# Shaping a nanobody against a bacterial acyltransferase

The target is a bacterial acyltransferase, or possibly one domain of it: MVKIRNCVRLVAIFVRYLILTKIYGMEISRTARISFGAKLDKTNPKGIHIGKESFIASGAIILSHDFSRNIHAETYIGTQCFIGVNAVVMCGVRIGDNCVIGAGAIVTKDIPSNCMVVGNPARIIREGINTIKFGQLVNTK

The starting nanobody is: QVQLVESGGGLVQAEGSLRLSCLVSGDISSAYVLGWYRQAPGKQREFVARIYYDGSTPYADSVRGRFTISKDNSKKTLYLQMGSLQPEDTAVYYCRLLAFETYWGQGTQVTVSS

Structure prediction before any mutation:
């Protein structure tokens, strides 16, 4: 039976959420899901902004500082987005609502809402997409 | 300061052809998508064609097989090759750039006589 493991996992998720939001000061919606393997910028944590029901997959890196240029900036991920496995969101990028960021994508520019992007640098391959909770695609063709 | 300038519209006989051009200028700070829309008299603006980075080019059903969207990155120009034109293709054709903001060109009139 996995119920005890699910309870421990839920507690761990909540404790990590509190550490990220209350100790580091990241602005993360209570309904967002941040995989344990995701890396959120702890050099400028107050520059991290993650909206409702967004999912940050394992290995994804969300940056709000750029050491090589000595820049701290605000990085935004909107509502109901999916940030794919091992994707990188660069310092100062604003991703709109209902976006899907493909696995391994390197997002160097702002992404308008309702778009799917892939690649390095990430480019839009679909517009007008719809998502629900955690960036799950609906009615895609 | 993104600017879109359409050209190539005009009057053409039914079954004729036209090629529209859209010159894209200015700094684009976000990822973007280029496309063509049109607005016939008394109707709402409607999608015609779109071109994505991966090479896919969706078309409205009414123009599929007759129109071809393409771009020349070195000239920063989006094209719409229109063939087998019919009177119902008469409209103002607009270049659109979808970025964090949506940008439209001034439009170019296409008139197809019967």
């Amino acid at each position: 039976m996995v119920k005890i493991r699910n309870c421990v996992r839920l507690v761990a998720i909540f404790v990590r959420y509190l550490i990220l939001t209350k100790i580091y000061g990241m602005e993360i919606s209570r309904t967002a899901r941040i995989s344990f393997g995701a890396k959120l910028d702890k050099t400028n944590p107050k520059g991290i902004h993650i909206g409702k029901e967004s999912f940050i997959a394992s290995g994804a890196i969300i940056l709000s500082h750029d050491f090589s240029r000595n820049i701290h900036a605000e990085t935004y991920i909107g509502t109901q987005c999916f940030i794919g496995v091992n994707a990188v969101v660069m310092c100062g990028v604003r991703i709109g609502d209902n976006c899907v960021i493909g696995a391994g994508a390197i997002v160097t520019k702002d992404i308008p809402s309702n778009c799917m992007v892939v690649g390095n640098p990430a480019r839009i391959i679909r517009e007008g997409i719809n998502t629900i909770k955690f960036g799950q695609l609906v009615n895609t063709k | 300061q993104v600017q879109l300038v359409e050209s190539g519209g005009g009057l053409v006989q039914a079954e004729g052809s036209l090629r529209l051009s859209c010159l894209v200028s200015g700094d684009i700070s976000s990822a973007y998508v280029l496309g063509w829309y049109r607005q016939a008299p008394g109707k709402q603006r409607e999608f015609v064609a779109r071109i994505y980075y991966d090479g896919s080019t969706p078309y409205a059903d009414s123009v599929r097989g007759r129109f071809t969207i393409s771009k020349d990155n070195s000239k920063k120009t989006l094209y719409l090759q229109m063939g087998s034109l019919q009177p119902e293709d008469t409209a103002v054709y607009y270049c659109r750039l979808l970025a964090f903001e949506t940008y439209w060109g001034q439009g170019t009139q296409v008139t197809v006589s019967s």

The site consists of a target strand, R123 to E127, and neighbouring loops that include R94 and K109 to P112. The nanobody's CDR1 lies against target D110 and I124, CDR2 follows the strand, and CDR3 reaches both E127 and the loops. Numbering runs sequentially along each chain, without an antibody scheme.

All structures and binding outcomes here come from computation, not measurement. Each trial makes one or two replacements in the parent, the best design so far, and is judged against it.

## CDR1 and CDR2 along the strand

Trial 1 pairs Y53Q with P58D and is predicted to weaken binding greatly. In the parent, Y53 rests against target R123, while P58 has no consistent partner. The variant cannot be placed reliably on the target, so its contacts are unknown and neither replacement can be singled out.

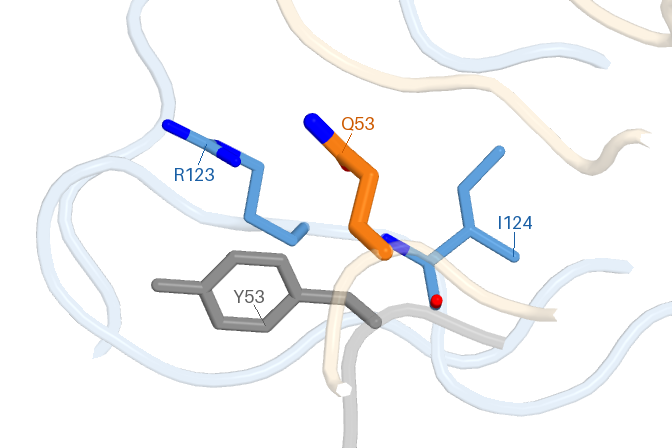
Y53Q overlaid on the parent's pose near R123 and I124, with the old side chain gray, the new one orange and target residues blue. Throughout, dashed lines are the polar contacts of just the one model drawn; only those that persist from model to model count as bonds in the text.

In trial 2, A31V with Y32L is predicted to be severely damaging. Binder A31 forms a backbone-to-backbone hydrogen bond with target D110 and lies against I124, which binder Y32 only grazes. No dependable binding mode emerges. A branched valine might crowd the backbone pairing, though the leucine could also contribute.

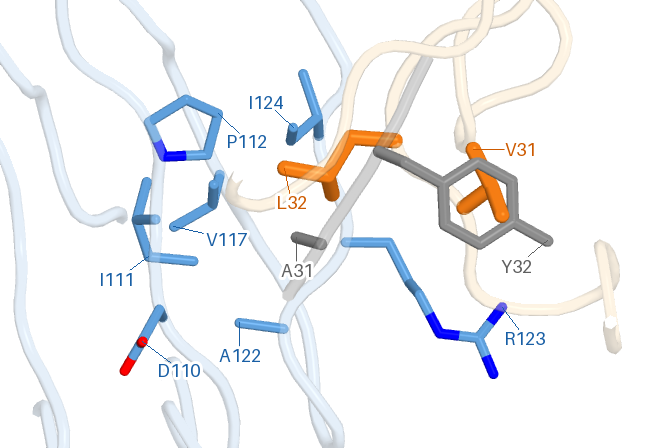
A31V and Y32L overlaid on the parent's pose, with target residues including D110, P112 and I124.

Y52S and S56G, in trial 3, are expected to weaken binding sharply. Binder Y52 covers target I125, R126 and E127 and hydrogen-bonds to the E127 backbone, while binder S56 hydrogen-bonds to target R126. The variant's position is uncertain, plausibly because the smaller residues leave little to hold the strand.

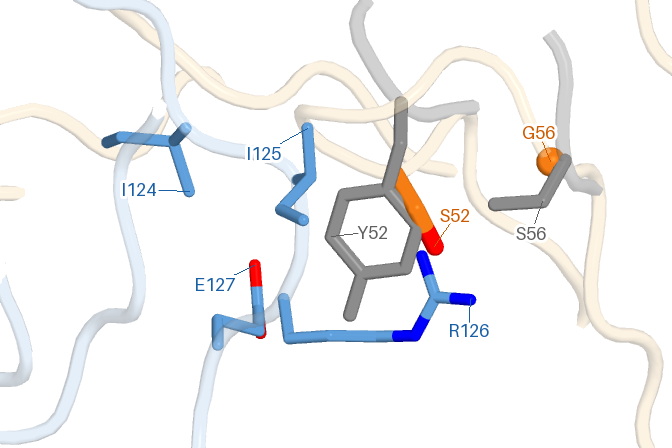
Y52S and S56G overlaid on the parent's pose along target I124 to E127.

## CDR1 between D110 and I124

Trial 4 makes S30A alone, and the prediction is strongly damaging. Serine sits against target D110, whereas alanine only brushes K109, and binder F100 also loses contact with target I111. The hydroxyl may suit this charged loop and help seat the rest of the nanobody.

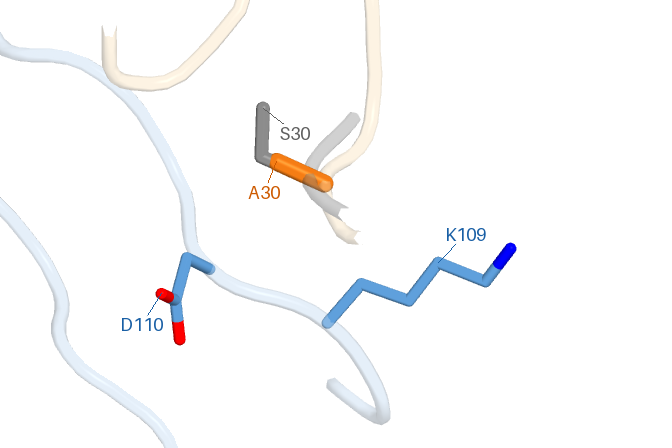
S30A beside target K109 and D110.

V33G, in trial 5, is predicted to weaken binding greatly. The parent's valine meets target I124, a natural pairing of hydrophobic side chains, and the variant has no reliable placement. Glycine removes that surface and may also loosen the backbone.

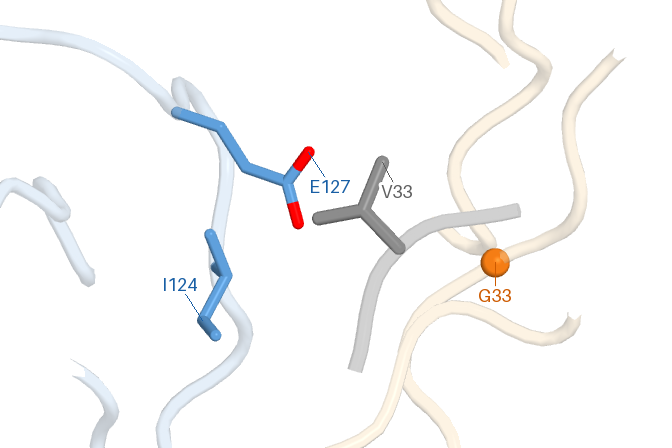
V33G near target I124 and E127.

For trial 6, S29N with S30G, the modelled effect is highly damaging. The faint contacts of binder S29 with target K109 and D110 disappear, and G30 merely skims K109 where S30 rests on D110. As with S30A, a looser fit against D110 is a possible cause.

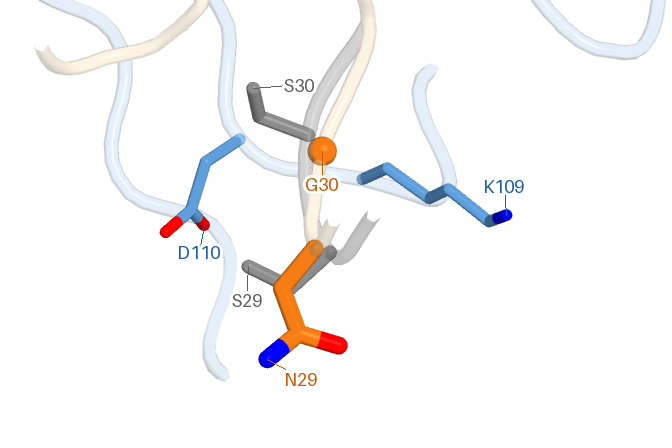
S29N and S30G beside target K109 and D110.

Trial 7 introduces S29W and is predicted to weaken binding substantially. Serine hardly reaches target K109 and D110, so lost contacts do not explain the result, and the variant cannot be positioned with confidence. The starting design remains the parent.

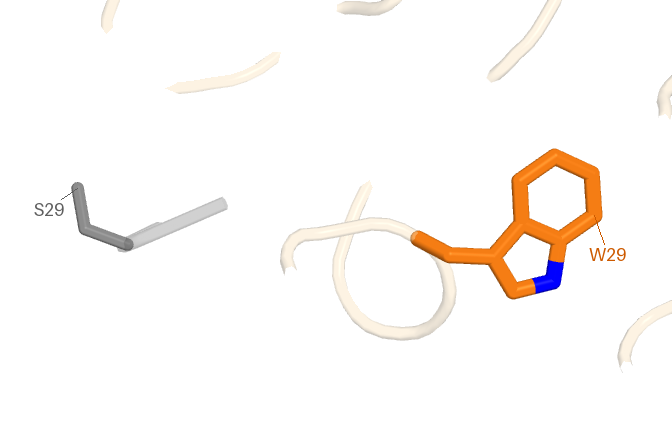
S29W overlaid on the parent's pose, with no target residue close enough to draw.

## Around R123, I124 and I125

Trial 8 combines Y53D with D54N and is predicted to be advantageous. Binder position 53 still meets target R123, and position 54 still meets I125. Target R126 loses its salt bridge to binder D54 and its hydrogen bond to S56, but binder Y52 gains contact with target I124, and binder F100 with target G96.

In effect, the negative charge moves one position along, where it may complement R123, although no salt bridge is modelled there. Neither replacement is isolated, and both pass into the new parent.

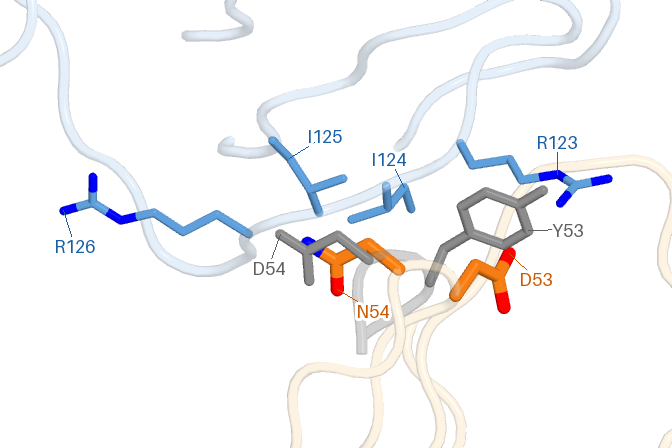
Y53D and D54N along target R123 to R126.

Y32Q, in trial 9, is expected to weaken binding. Both side chains only graze target I124. Elsewhere, binder L98 picks up target P112 while binder F100 loses target G96, suggesting that the tyrosine acts indirectly on how CDR3 sits.

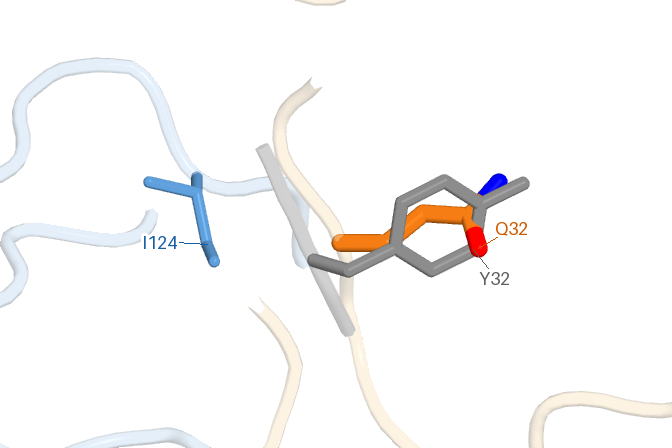
Y32Q near target I124.

In trial 10, D53Q with N54D is predicted to be severely damaging. The parent's D53 and N54 lie against target R123 and I125, but the variant has no trustworthy binding mode. It shares Q53 and D54 with the first trial's variant, which suggests that this combination suits the strand poorly even without P58D.

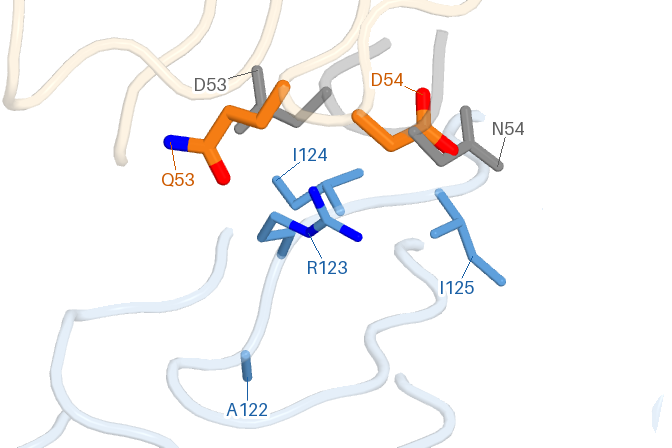
D53Q and N54D beside target A122 to I125.

Trial 11, N54A, is predicted to strengthen binding. Asparagine presses against target I125, whereas alanine only lightly touches I124 and I125, so the contacts do not explain the gain. Alanine might avoid the cost of taking a polar amide out of water beside hydrophobic residues. A54 joins D53 in the parent.

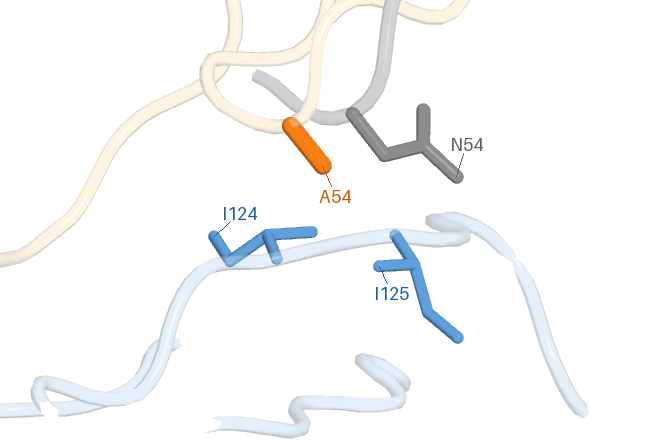
N54A beside target I124 and I125.

With V33N in trial 12, computed binding becomes much weaker. Valine contacts target I124 and E127 in this parent, and the variant's placement is unresolved. Asparagine is similar in size but polar, so together with V33G this points to a need for hydrophobic surface here.

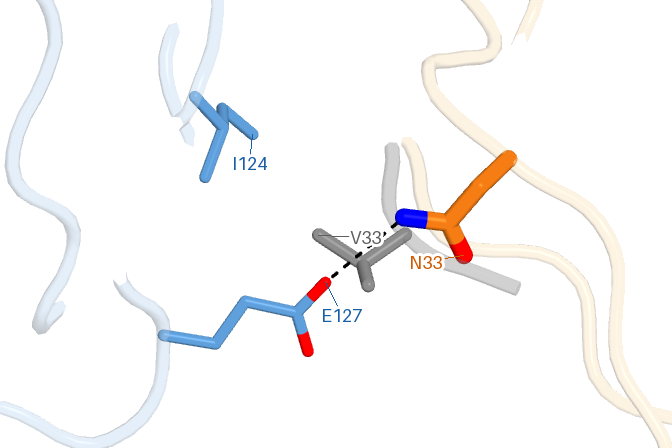
V33N near target I124 and E127.

## CDR3 and CDR1 at the target loops

Trial 13 joins L98D to F100A and is predicted to be highly damaging. Binder L98 lies against target E127, and binder F100 nestles among target R94, G96, D110, I111 and P112. No convincing complex emerges for the variant. Aspartate could repel E127 and alanine could leave the ring's space empty, but their effects cannot be separated.

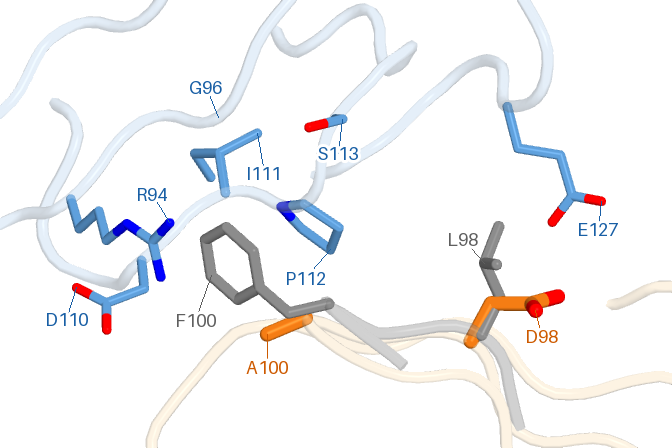
L98D and F100A overlaid on the parent's pose, with target R94, G96, D110 to S113 and E127.

S30G with F100Y, in trial 14, is expected to weaken binding. Glycine keeps only glancing contacts with target K109 and D110, and of the phenylalanine's partners, tyrosine retains just R94. The ring's added hydroxyl may fit poorly among the loops, though losing serine's hold on D110 could also account for the result.

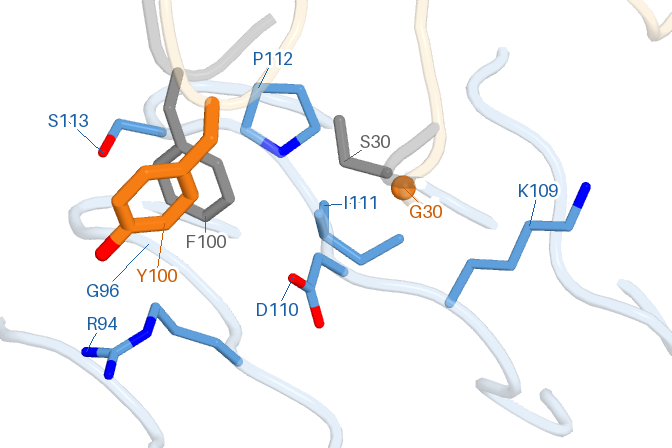
S30G and F100Y with target R94, G96 and K109 to S113.

Trial 15 makes S30I, which is predicted to be damaging. Isoleucine keeps the contact with target D110 and adds P112, so touching more of the target is no guarantee of improvement. A bulky hydrophobic group may be a poorer neighbour for aspartate than a small polar one.

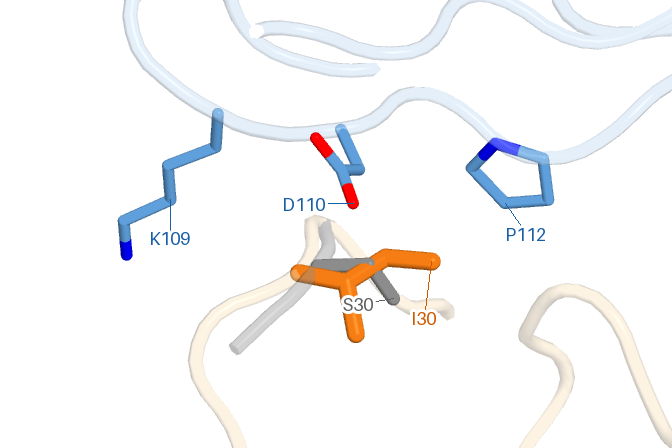
S30I beside target K109, D110 and P112.

## The interface as a whole

The best design comes from trial 11 and carries Y53D and D54A relative to the start, over which its predicted binding is much stronger: QVQLVESGGGLVQAEGSLRLSCLVSGDISSAYVLGWYRQAPGKQREFVARIYDAGSTPYADSVRGRFTISKDNSKKTLYLQMGSLQPEDTAVYYCRLLAFETYWGQGTQVTVSS

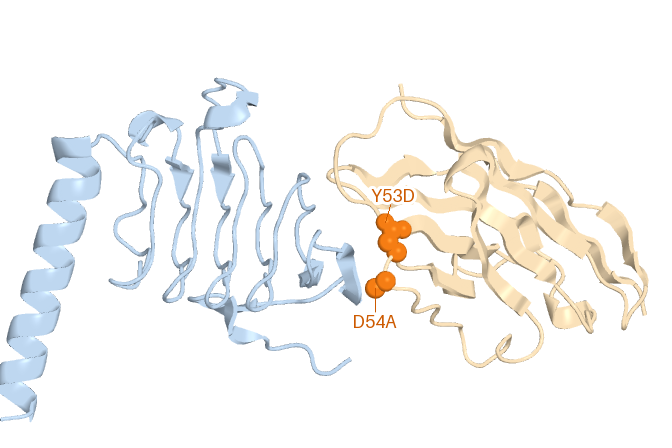
The whole complex, with the target pale blue, the nanobody pale orange and the changed side chains, D53 and A54, as orange spheres.

The predictions favor a binder that holds both the strand and the adjacent loops. On the strand, they favor aromatic Y52 across target I124 to E127, hydrophobic V33 against target I124, and L98 beside target E127. Binder R50 and R96 form salt bridges with that glutamate, though no trial tests them. At the loops, they favor small, polar S30 and the backbone of A31 against target D110, with the ring of F100 reaching from target R94 to P112. Support for binder A31, Y52, L98 and F100 rests on their contacts and on paired replacements.

In CDR2, the preferred combination is aspartate at 53, facing target R123, and a small, nonpolar alanine at 54. The predictions argue against Q53 with D54, tryptophan at 29, glutamine at 32, glycine or asparagine at 33, giving up serine at 30, and combinations that strip the rings from 52 or 100.